A minibinder for a bacterial single-stranded DNA-binding protein

The target is a single-stranded DNA-binding protein from a Bacteroidota bacterium.

Target sequence: MRGVNKVILMGNVGSDPEIQTLEGGIKLAKFRLATTEGIKDKNGNRITEWHNIVAWRFLGEFCLKYVHKGDLVFIEGRLRTHSWNDANNNKHYKTEVIADTVNIHSKKESPRNNSETSITASVEAPVEPGSSDQSDDLPF

Starting binder sequence: SEDELIDELIEIADQDADEAAEKFAKIFEKLKALAEKYPIARELYQFLYTLRQNGIPFEERRDFFRDLLREYKRERRQ

Structure prediction before any mutation:
Amino acid sequence: MRGVNKVILMGNVGSDPEIQTLEGGIKLAKFRLATTEGIKDKNGNRITEWHNIVAWRFLGEFCLKYVHKGDLVFIEGRLRTHSWNDANNNKHYKTEVIADTVNIHSKKESPRNNSETSITASVEAPVEPGSSDQSDDLPF
Amino acid sequence: SEDELIDELIEIADQDADEAAEKFAKIFEKLKALAEKYPIARELYQFLYTLRQNGIPFEERRDFFRDLLREYKRERRQ
């Protein structure tokens, strides 16, 4: 192994993921992720960085089905830069984050929605019956 | 071979949820072990792991996994 290529991001999805189908039926999902600095710049503005996220094949299908605009997601992946020529034969470069892991945190409320839902599910039952997390030994 | 792995996974995914759950546990460990050698095994491992980590119910994970494998197999035969 020669070097490290690792990206870790947590931010909000800018728009619903879009599908792209490549030669041979290979699918990928694309979306943009916004990460905003906690510290303001010299002009008092928060710095927002937009990242181009790509998820290949099966992970892409996951993103297409479960990731939506506005979701808070955690992503681990790697940087990839590719190039292409436009219709006027001008060469372009784009750096993308190739996702290896996608966790959607906007779903955090189902076992933690403790007021009304906890009364019916988690408070009276010591085990969270409505969460797939309860399947701790069921690897998949 | 990859084709044999895909066929095995589809057969397991077609089973009833109770039987499939136990076999998926073994398949997940097999995919993890093969992930360094076979890129498809790594992708399937990451996919199943992602579904579980996001709290997707087992039957939904199995159905989604099975449908995607069938599509993948169909596209490879072209």

Every structure and binding effect described here is a computational prediction, not a measurement.

If T50V and L68S are introduced into the starting binder, binding is predicted to improve. In helix 3, V50 keeps threonine's contacts with target L59 and F62 and adds T101. In helix 4, S68 still touches target F58 and hydrogen-bonds to target E61, against which leucine only packed. Each mutation plausibly matches its surroundings better in polarity, though their effects cannot be separated. Both are carried forward in the running best.

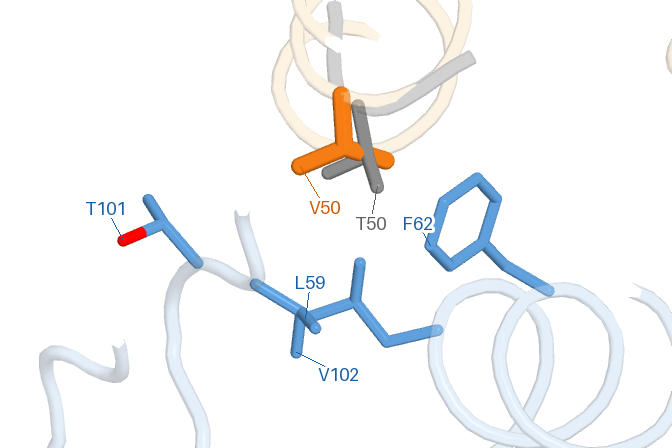
T50V beside target L59, F62, T101 and V102, with the old side chain gray, the new one orange and target residues blue. Throughout, dashed lines are the polar contacts of just the one model drawn; the discussion ignores those that don't recur across predictions.

The L48Q and R61Q variant is predicted to associate with the target less readily than the running best. Neither position, in helices 3 and 4 respectively, has a steady target contact before or after. The binder shifts on the target, but direct contacts do not explain the loss. Neither mutation is kept.

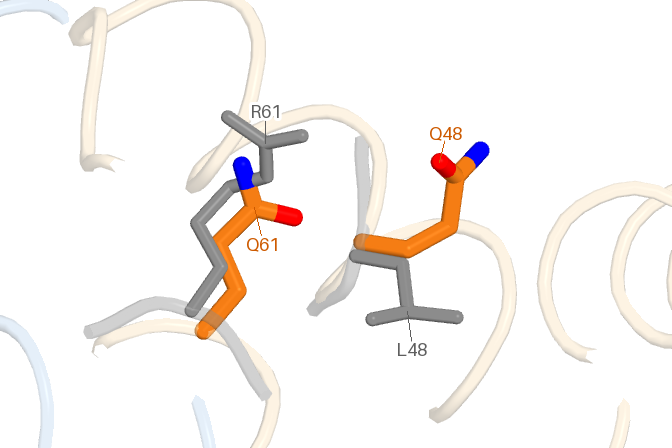
R61Q and L48Q, with no target residue near enough to draw.

Together, Y49R and F58Y have a neutral influence on predicted binding. Both positions previously lacked steady contacts. Now binder R49 grazes target T101, and binder Y58 rests against F140 at the target's C-terminus. These additions seem to be worth little, and the running best stands.

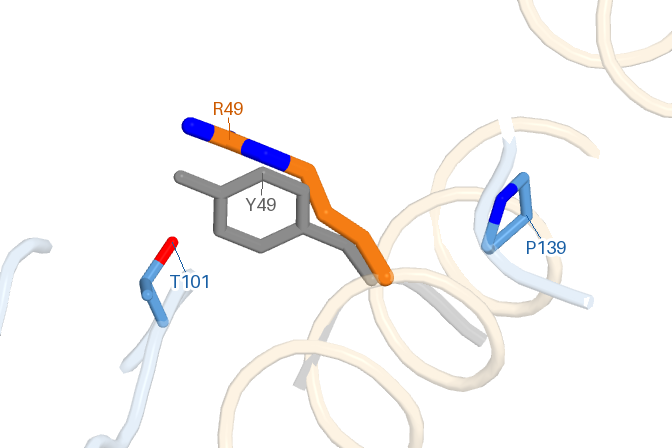
Y49R with target T101 and P139.

A binder with L44F and L51Y is a far weaker predicted hit than the running best. In helix 3, F44 still meets target F58, while Y51 reaches beyond target F62 to Y66. Binder F64, however, loses target F62 and Y66, and binder Y72 loses target F58. The larger rings may crowd helix 4 away from its partners, and both are dropped.

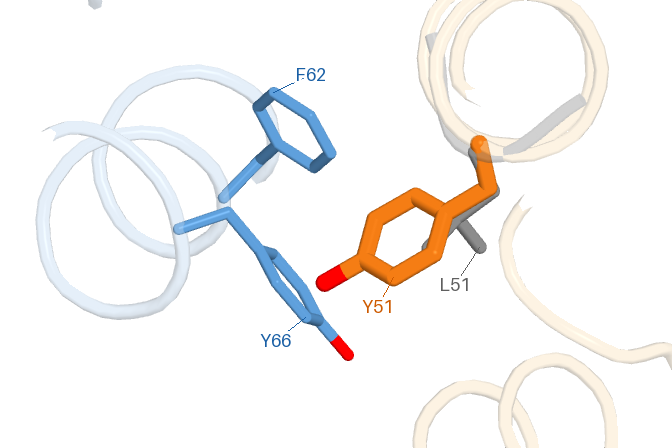
L51Y with target F62 and Y66.

The next trial evaluates E60S and Y72A, and the computed call is strongly unfavorable. Binder E60 lay against target Y66 and hydrogen-bonded to it, whereas serine makes no lasting contact. Binder Y72 touched target R57 and F58, and alanine retains only F58. Shortening these helix 4 side chains probably removes useful reach, so the originals stay.

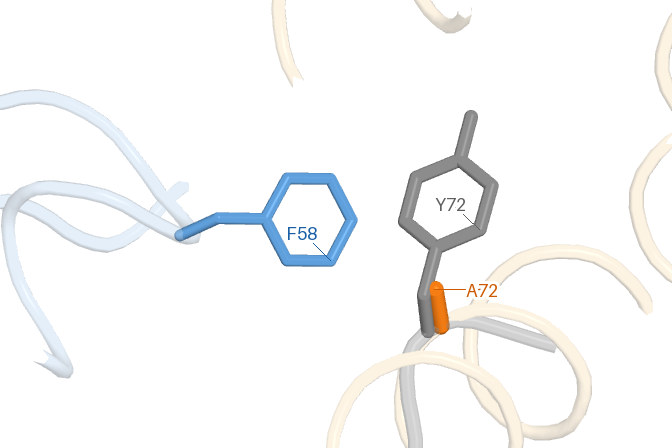
Y72A with target F58.

If V50H and E71Y are introduced, binding is expected to weaken. Binder H50 gains a hydrogen bond to the backbone of target V102 but gives up target F62. At binder position 71, a salt bridge to target K27 gives way to packing on that lysine and a hydrogen bond to the target G25 backbone. The new bonds apparently do not repay what is lost, and the pair is set aside.

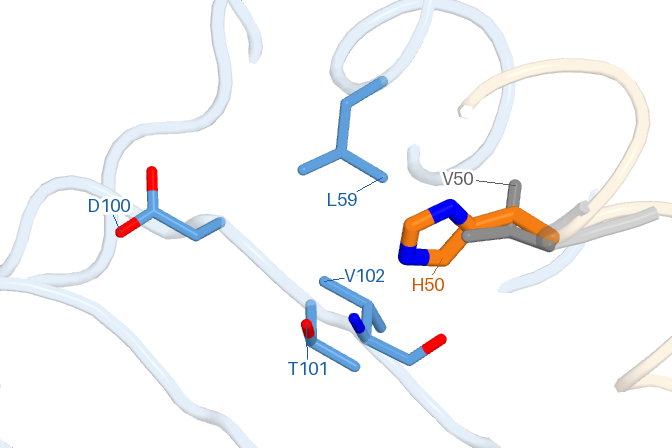
V50H with target L59, D100, T101 and V102.

The E43W and E71Y variant is predicted to associate far less readily than the running best. The glutamates formed salt bridges with target R57 and K27, respectively, which neutral aromatic rings cannot replace. The variant cannot be placed reliably on the target, so its contacts are unknown and this explanation is tentative. It is discarded.

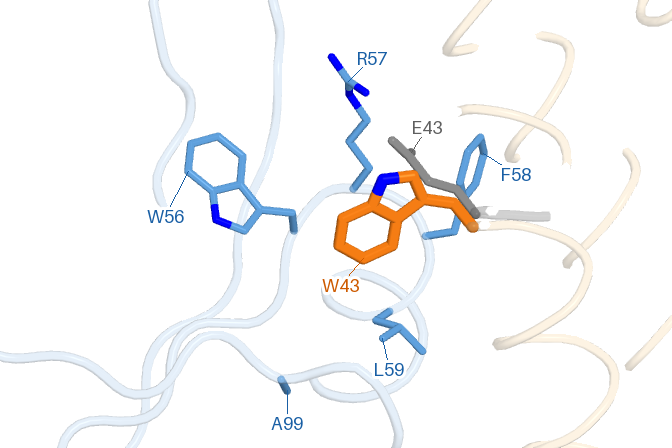
E43W laid onto the earlier design's pose, with target W56, R57, F58, L59 and A99.

E71D and E75A, in helix 4, have a neutral influence on modelled binding. The shorter aspartate loses the salt bridge to target K27, but also escapes the nearby negative charge of target E61, so the effects may cancel. Position 75 only skims the target around G25 in either form. The running best is unchanged.

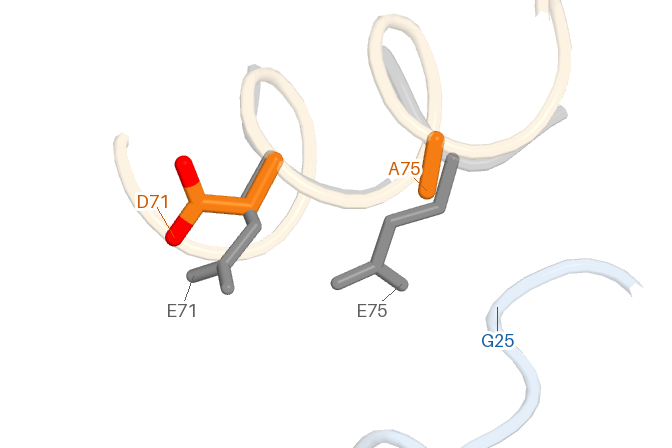
E75A and E71D with target G25.

A binder with E43A and L51F is a much weaker predicted hit. A43 still touches target F58 but cannot pair with target R57. F51 spans target F62 and Y66, the binder shifts, and its F64 again loses target F62. The missing salt bridge, crowding by a ring at position 51, or both could be responsible. Neither mutation is retained.

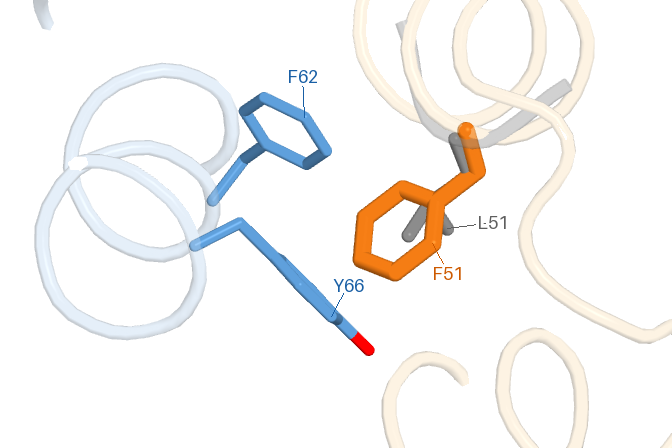
L51F with target F62 and Y66.

For E71K and E75N, the computed call is neutral. Reversing the charge at binder position 71 exchanges a salt bridge to target K27 for one to target E61, while N75 merely brushes K27. Even a complementary charge pair seems to bring no net advantage at this edge, and the running best stands.

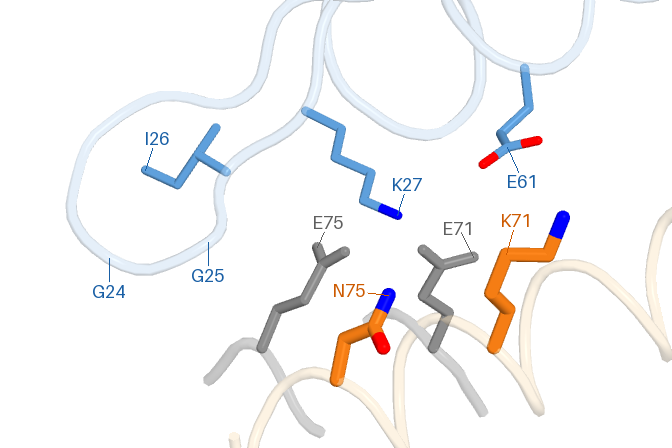
E71K and E75N with target G24, G25, I26, K27 and E61.

If F47I and V50L are introduced into helix 3, predicted binding weakens sharply. I47 still meets target F58, though without an aromatic face. L50 keeps target F62 but loses valine's contacts with L59 and T101. Both mutations preserve hydrophobic character, which suggests that shape also matters here. They are not adopted.

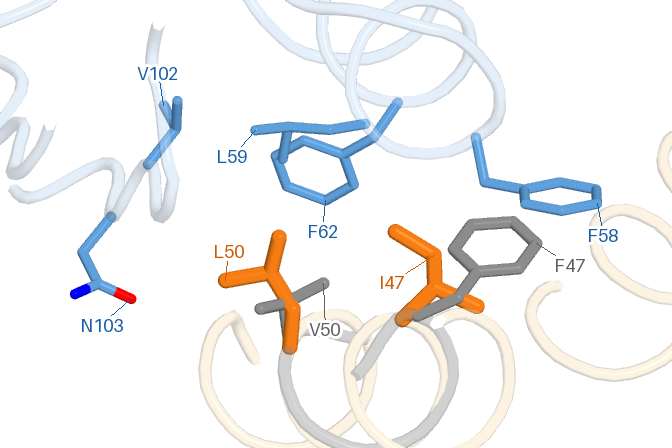
V50L and F47I with target F58, L59, F62, V102 and N103.

The N54G and E75N variant is expected to associate less readily than the running best. Binder N54 packed against target F62 and N103 and hydrogen-bonded to the backbone of target strand residues V102 and I104. Glycine only grazes target S122, and in a shifted pose binder Q53 takes over the backbone bonds. Since position 75 remains marginal, losing N54 is the likelier cause. The pair is dropped.

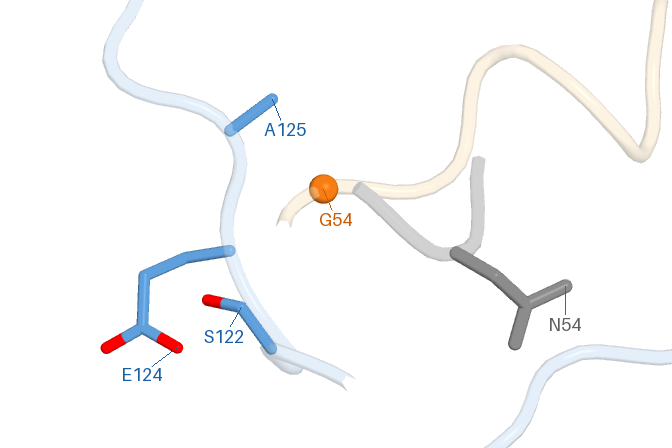
N54G with target S122, E124 and A125.

I40M and E71D together neither favor nor disfavor predicted binding. Binder I40 sat against target F58, which methionine scarcely reaches, and D71 again lacks a steady partner. Both positions appear tolerant, but neither mutation is carried forward.

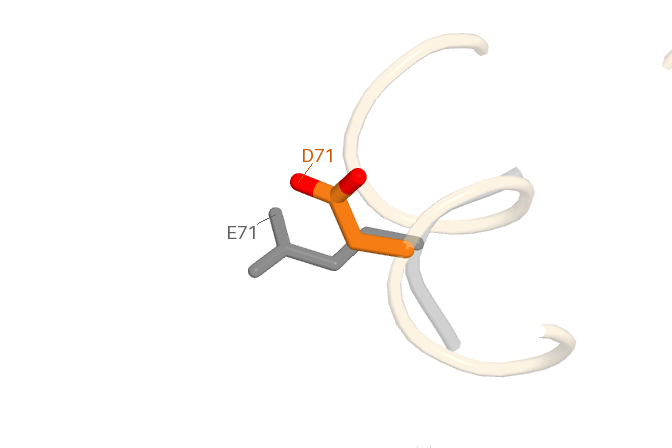
E71D, with no target residue near enough to draw.

A binder with E43I and I56F is a far weaker predicted hit and is discarded. E43I removes the charge that paired with target R57, while I56F enlarges a loop residue that lay against target Y66. No dependable bound arrangement emerges, so the new contacts and each mutation's share of the loss remain unknown.

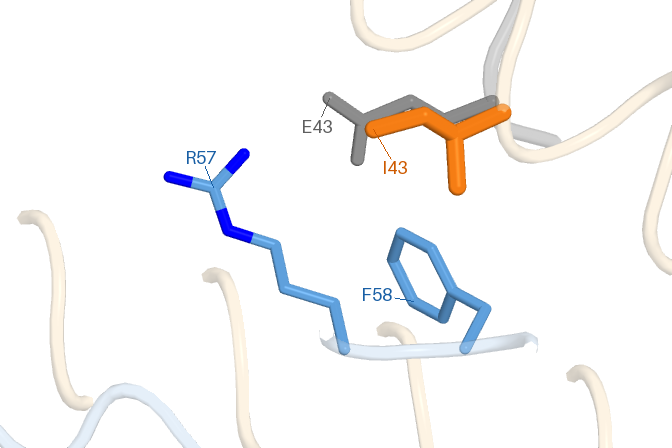
E43I laid onto the earlier design's pose, with target R57 and F58.

For Y72E and E75A, the computed call is favorable. Binder Y72 packed against target R57 and F58. Glutamate keeps the F58 contact and forms a salt bridge with R57, joining binder E43 at that arginine as the pose shifts. A75 loses its faint target contacts. The new charge pair is a plausible cause, since E75A appeared earlier in a neutral trial, but Y72E is not tested alone. Both mutations enter the running best.

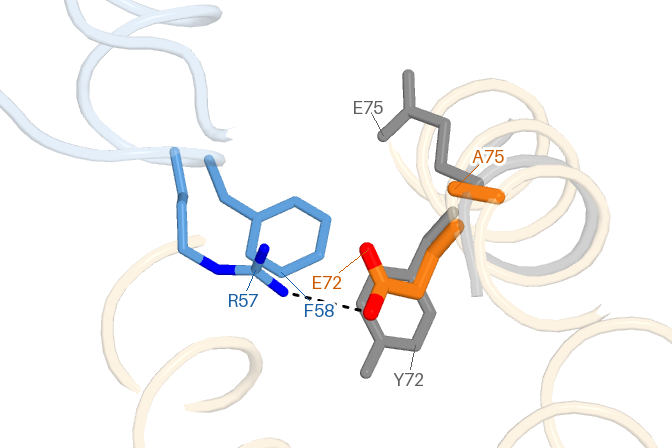
Y72E and E75A with target R57 and F58.

If F58Y and F64L are introduced into this binder, binding is predicted to weaken. Binder Y58 gains contacts with target L138 and F140. Binder F64 spanned target E61, F62, K65 and Y66, whereas leucine, in a shifted pose, reaches only K65 and Y66. Because F58Y was tolerated earlier, loss of the broad ring at position 64 is the likelier explanation. Neither mutation is kept.

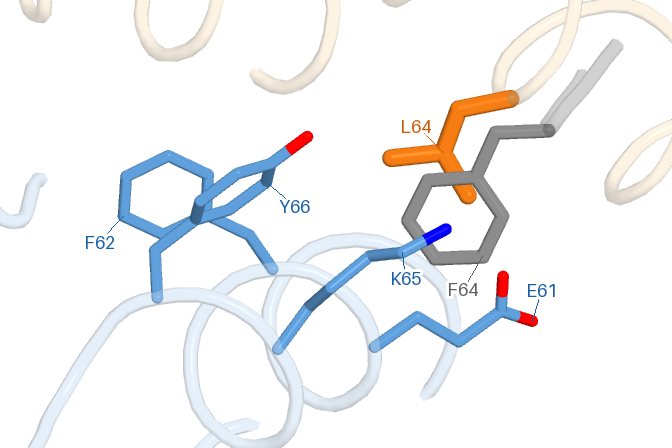
F64L with target E61, F62, K65 and Y66.

The E22Q and I56Q variant is predicted to associate less readily than the running best. Position 22, in helix 2, has no steady target contact in either form. Q56 still meets target Y66, although the binder shifts. A polar amide may cover that ring less well than isoleucine, but the contacts do not settle the cause. The pair is set aside.

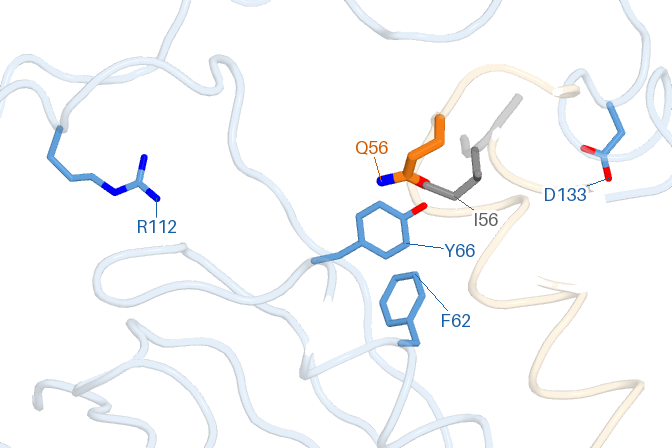
I56Q with target F62, Y66, R112 and D133.

The best design overall carries T50V, L68S, Y72E and E75A. It is predicted to bind far better than the starting binder, and its interface is modelled with confidence.

Final binder sequence: SEDELIDELIEIADQDADEAAEKFAKIFEKLKALAEKYPIARELYQFLYVLRQNGIPFEERRDFFRDSLREEKRARRQ

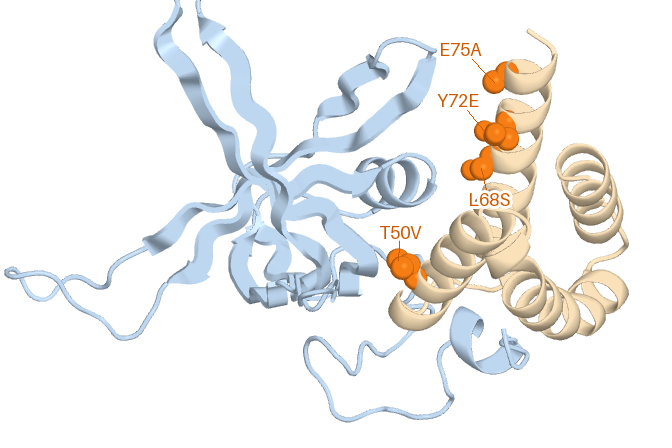
The whole final complex, with the target pale blue, the binder pale orange and side chains that differ from the start as orange spheres.

The predictions favor a binder that covers target F58, L59, F62 and Y66 with closely fitted nonpolar side chains: aromatic rings at binder positions 47 and 64, a compact valine at 50, leucines at 44 and 51, and isoleucine at 56. Around this patch they favor matched polar partners, with binder E43 and E72 facing target R57, binder S68 bonding to target E61, binder E60 to target Y66, and binder N54 to the target backbone at V102 and I104. Because mutations come in pairs, these individual preferences are inferences.

The predictions argue against rings at binder position 51, larger residues at 50, loss of the charge at 43, and trimming of the side chains at 54, 60 or 64. They show little to gain from the changes tried at binder positions 40 and 71, or from extra contacts with the target's C-terminal tail.